# Editing a nanobody against a streptococcal trehalose transporter

Our starting design is a 116-residue nanobody, modelled with all three CDR loops touching its target, a sequence from the IIABC components of the Streptococcus trehalose PTS system.

The target: MNHEPVELTSVEIISPLTGQVKELSQATDPIFASGVMGQGLVIEPSQGELTSPVNGTVTVLFPTKHAIGIVSDEGVELLIHIGMDTVGLDGKGFESLVVQGDHVTVGQQLIRFDMDVIKAAGLVTETPVIITNQDAYTATIPGTYPTTIQAGASLMVATRI

The starting binder: QVQLVESGGGLVQPRGSLRLSCAASGFTSLIYAMSWYRQAPGKEREMVSTINIRRPATNYSDSVKGRFTISRDNAKNTVYLHMNSLKPEDTAVYYCNALSLAGNPWGQGTQVTVSS

Every structure and outcome here is computed, so take each as plausible but untested. Numbering runs sequentially along each chain, without an antibody scheme.

In CDR3, binder L99 rests on target I31 and M37, and binder L101 on target V60 and F62. CDR1's Y32 also meets target M37. CDR2 gathers around target S34 and V36, while its R55 forms salt bridges with target E77 and D135. Each mutant is made from the best design so far, which we call the reference.

## N52F and G103A

Together, N52F and G103A are predicted to strongly disfavor binding. In the reference, binder N52 hydrogen-bonds to the backbone of target V36, and binder G103 grazes target V87. Phenylalanine cannot make that bond, which may matter, but the mutant has no reliable placement and we cannot separate the edits. We keep the reference.

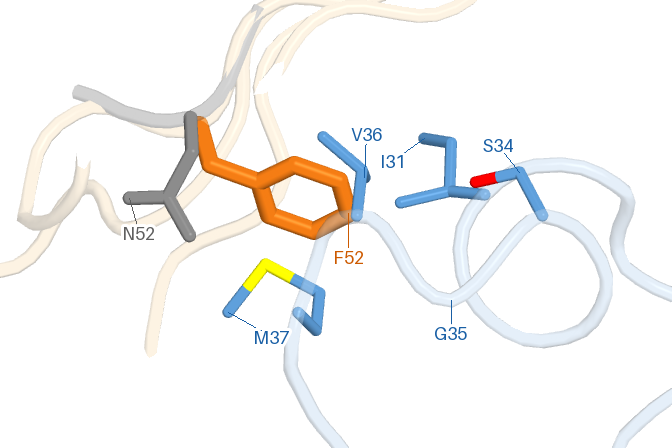
N52F, laid onto the earlier pose near target S34, V36 and M37, with the old side chain gray, the new one orange and target residues blue. Dashes in these pictures mark polar contacts in a single prediction; the text follows the consensus of the predictions, so the two can differ.

## L99P and L101P

Our calculations indicate that L99P with L101P disfavors complex formation. The leucines cover target I31, M37, V60 and F62, whereas the mutant finds no convincing position. Prolines probably cost hydrophobic coverage and constrain the loop. Neither is kept.

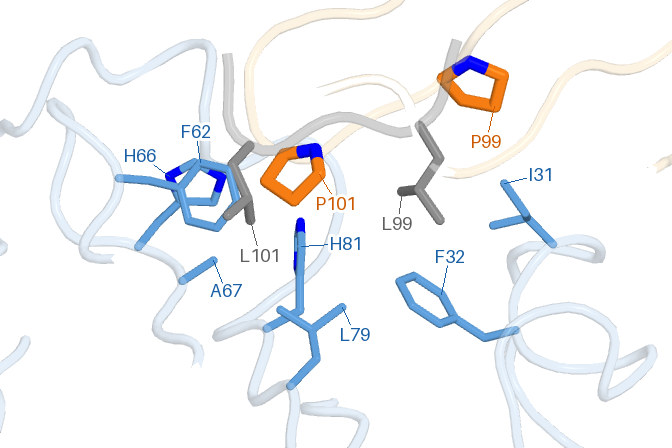
L99P and L101P near target I31, F32, F62 and H81.

## L99F

Now L99F, and the predicted verdict is a large gain. Phenylalanine retains leucine's contacts with target I31 and M37 and also reaches target F32 and H81. Binder A33 settles against target I31 too. The larger, aromatic side chain seems to fill this mostly hydrophobic site better. This becomes our reference.

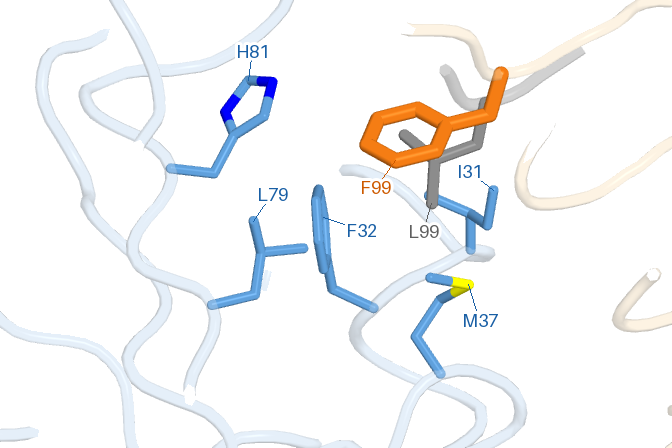
L99F among target I31, F32, M37, L79 and H81.

## Y32M and A102L

Y32M with A102L is worth a look, because it improves predicted binding. Methionine keeps tyrosine's contact with target M37 and adds target F62. Binder L102 reaches target P63, where alanine had no lasting partner. Elsewhere, binder R55's hydrogen bond to the target T132 backbone reappears, and binder A33 leaves target I31. Wider nonpolar coverage may explain the gain, though neither edit is tested alone. We carry both forward.

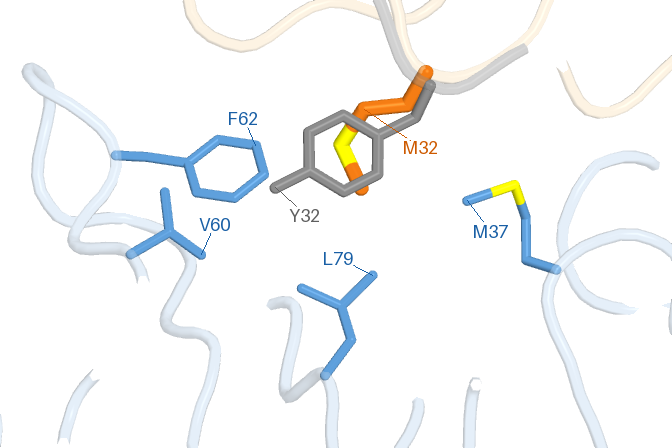
Y32M beside target M37, V60, F62 and L79.

## N104S

Compared with the reference, N104S is predicted to reduce affinity. Asparagine only brushes target D85 and V87, and serine makes no persistent contact. So small a change hardly explains the loss. We keep N104.

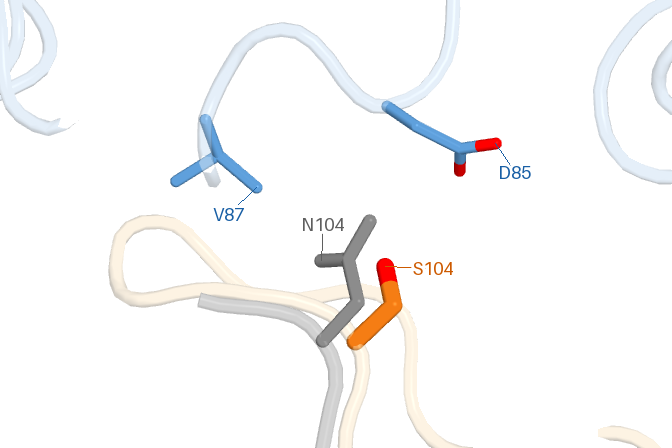
N104S near target D85 and V87.

## T50F, A57F and G103Y

In the model, combining T50F, A57F and G103Y disfavors binding. Binder position 50 extends its reach from target V36 to P30, I31 and S34, and binder position 57 moves from target V36 to Q134 and D135. Binder Y103, like glycine, only skims target V87. Binder Y37 and N59 gain contacts too, so a busier interface need not be a better one. The contacts leave this loss unexplained, and the reference stands.

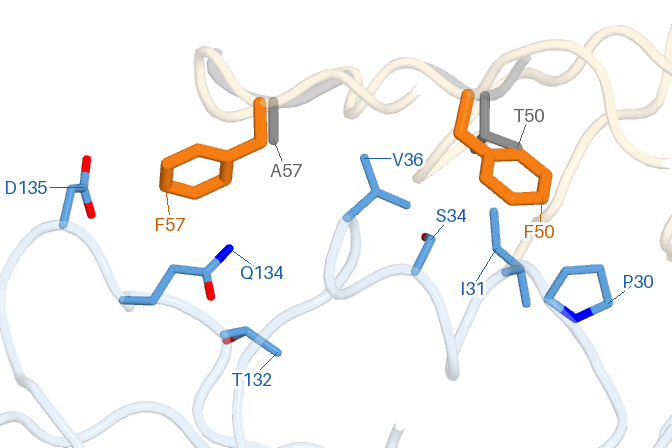
T50F and A57F with target P30, I31, S34, V36, Q134 and D135.

## F99V

Our calculations indicate that F99V strongly disfavors complex formation. Valine holds on to target I31 but gives up F32, M37 and H81. Being hydrophobic is apparently insufficient here without reach. F99 stays.

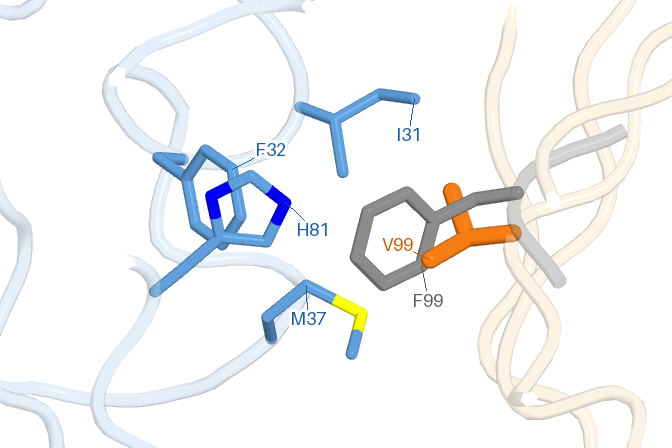
F99V facing target I31, F32, M37 and H81.

## T28V

For T28V, the computed verdict is neutral. Neither side chain steadily engages the target from this CDR1 position, which fits the lack of effect. We leave the reference alone.

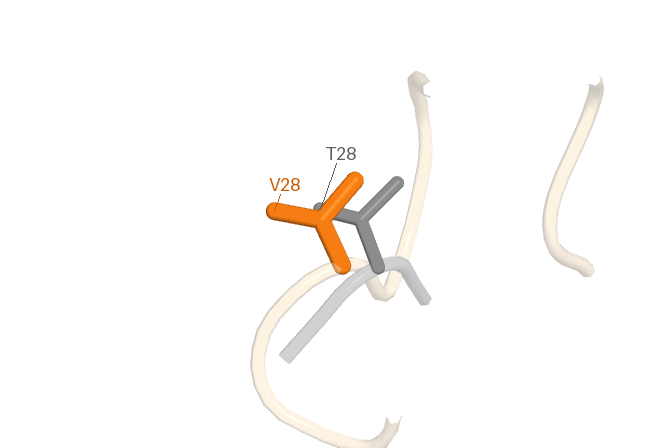
T28V, with no target residue close enough to draw.

## S100I and L101G

S100I with L101G deserves attention, because it severely impairs predicted binding. Binder position 100 only grazes target F62, before and after. Binder G101 gains a backbone hydrogen bond to target H66 but loses leucine's packing against target V60 and F62. That lost packing, perhaps with a floppier loop, is the likelier cause. We drop both edits.

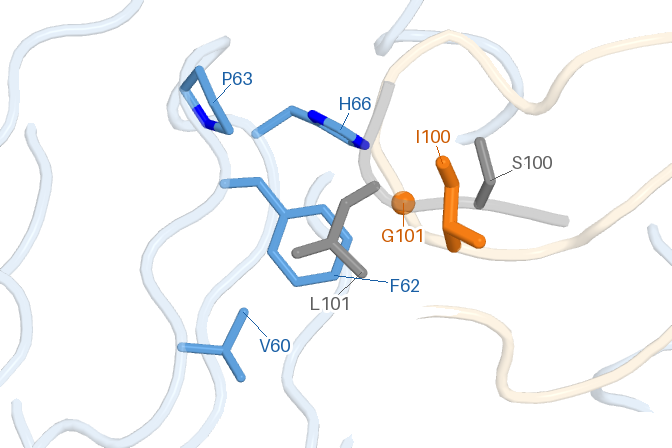
S100I and L101G near target V60, F62, P63 and H66.

## T50D, N59Q and G103R

Against the reference, T50D, N59Q and G103R together are predicted to roughly preserve affinity. Binder D50 keeps target V36, adds I31 and hydrogen-bonds to S34. Binder Q59 stays on target S34, now bonding to its backbone, and adds V36. Binder R103 trades a glancing touch on target V87 for a salt bridge with D90.

Elsewhere, binder A33 and Y37 gain contacts, while binder A57 loses target V36. Perhaps the cost of stripping water from the new polar groups cancels their bonds. The reference is unchanged.

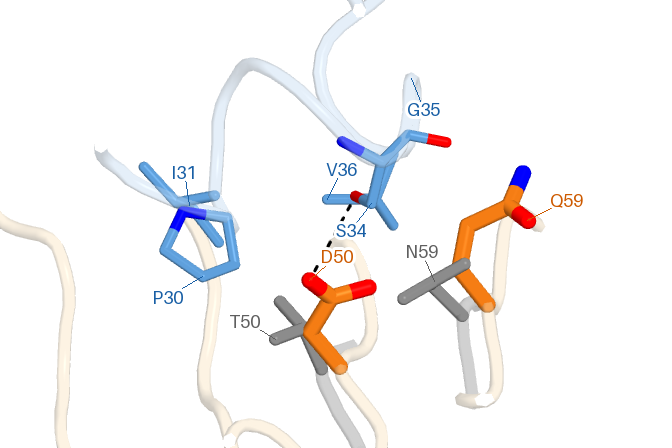
T50D and N59Q beside target I31, S34 and V36.

## F99L and G103Y

Within CDR3, F99L plus G103Y is expected to strongly disfavor binding. Leucine still touches target I31, F32 and M37 but loses H81, while binder position 103 remains marginal to target V87. Since L99F alone helped so much, we suspect the missing ring. Neither edit is retained.

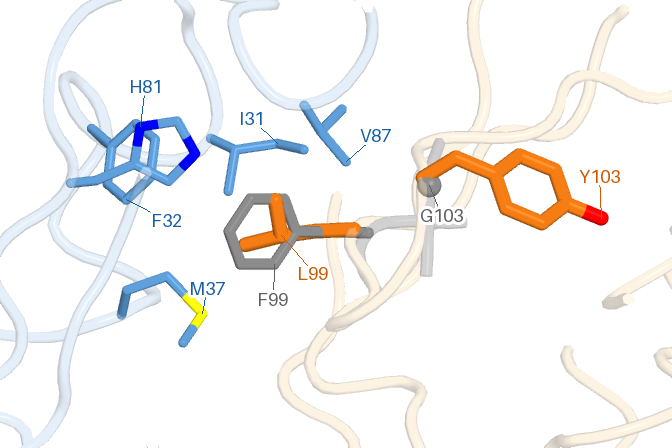
F99L and G103Y with target I31, F32, M37, H81 and V87.

## R55S, F99D and G103L

Our calculations indicate that R55S, F99D and G103L together heavily disfavor complex formation. No dependable pose emerges, so we reason from the reference. Serine cannot replace binder R55's salt bridges to target E77 and D135, and aspartate would bring charge into the site around target I31 and F32. Leucine replaces a glycine that scarcely meets the target. We cannot apportion the loss, and we discard all three.

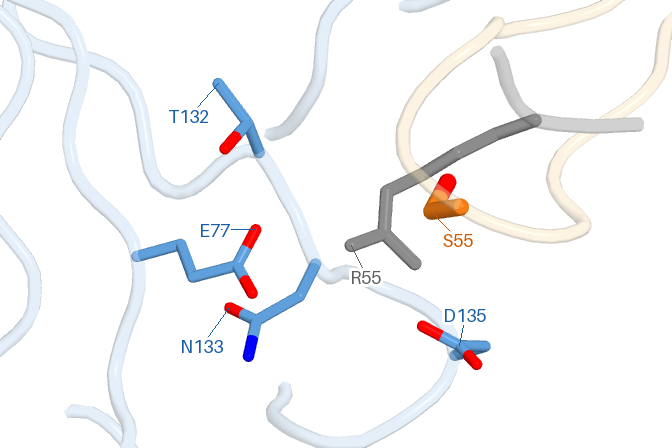
R55S near target E77, T132, N133 and D135.

## N52K, I53A and A57I

Take N52K, I53A and A57I, where the predicted verdict is a gain. Binder N52 bonded to the backbone of target V36. Lysine instead hydrogen-bonds to target Q134 and the backbones of M37 and T132, and lies against M37. Binder position 57 shifts from target V36 to Q134 and D135, while position 53 has no steady contact either way.

Around them, binder Y37, M47 and R55 gain packing with target P30, I31 and D135, respectively. Binder R55 loses its bond to target T132, and binder N59 leaves target S34. Lysine's long reach to hydrogen-bond acceptors may help, but the credit belongs to the set. It becomes the reference.

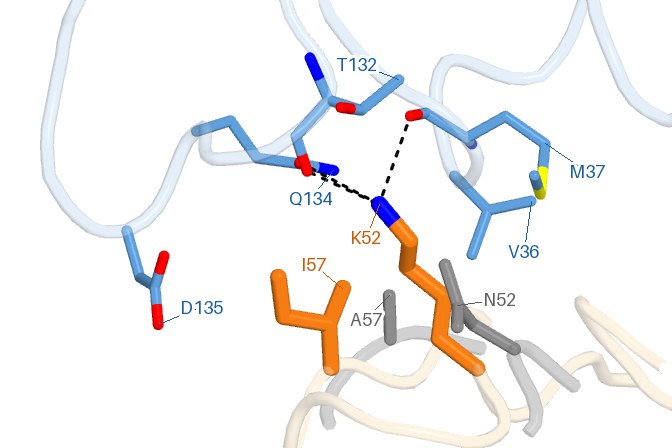
N52K and A57I with target V36, M37, T132, Q134 and D135.

## T58K and L102R

T58K with L102R merits a look, because it hardly moves predicted binding. Binder position 58 still just brushes target V36. Arginine leans on target P63 as leucine does, presumably through its nonpolar stem. We stay with the reference.

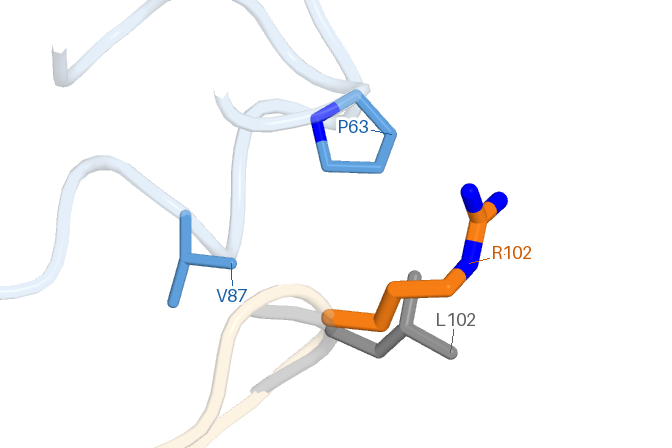
L102R near target P63 and V87.

## T50Y and R55Q

Relative to the reference, T50Y with R55Q is predicted to reduce affinity sharply. The mutant cannot be placed with confidence. Glutamine lacks the charge that pairs binder R55 with target E77 and D135, and tyrosine may crowd the spot where binder T50 meets target V36. Either could be responsible, and we take neither.

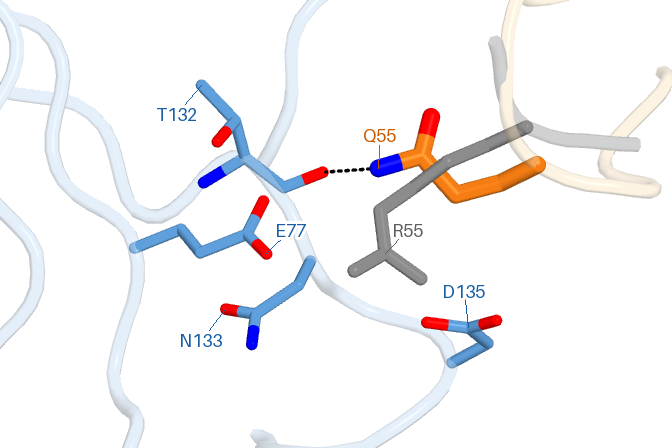
R55Q beside target E77, T132, N133 and D135.

## The design with Y32M, N52K, I53A, A57I, L99F and A102L

Our best design carries these six edits. It has a confidently modelled interface and is predicted to bind far better than the start.

Its sequence: QVQLVESGGGLVQPRGSLRLSCAASGFTSLIMAMSWYRQAPGKEREMVSTIKARRPITNYSDSVKGRFTISRDNAKNTVYLHMNSLKPEDTAVYYCNAFSLLGNPWGQGTQVTVSS

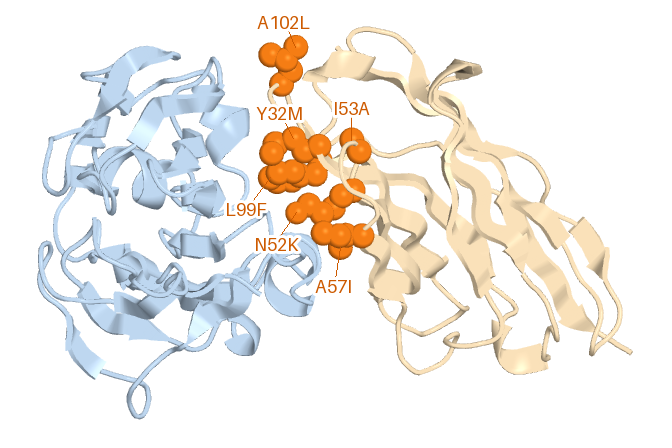
The whole final complex, with the target pale blue, the binder pale orange and side chains that differ from the start as orange spheres.

So what does this target want? Most clearly, the predictions favor phenylalanine at binder position 99, against target I31, F32, M37 and H81. Around it they favor nonpolar packing, with binder M32 on target M37 and F62, and binder L101 on target V60 and F62. At binder position 102, leucine or arginine appears able to cover target P63.

In CDR2, where the evidence comes from combined edits, they favor long, positive side chains: R55 for target E77 and D135, and K52 for target Q134 and the nearby backbone, with binder I57 packed alongside.

The predictions argue against shrinking binder position 99 and, less directly, against charge there, proline at 99 and 101, glycine at 101, an uncharged 55, and aromatic bulk at 50 or 52. They also favor keeping binder N104 over serine, although the contacts do not tell us why.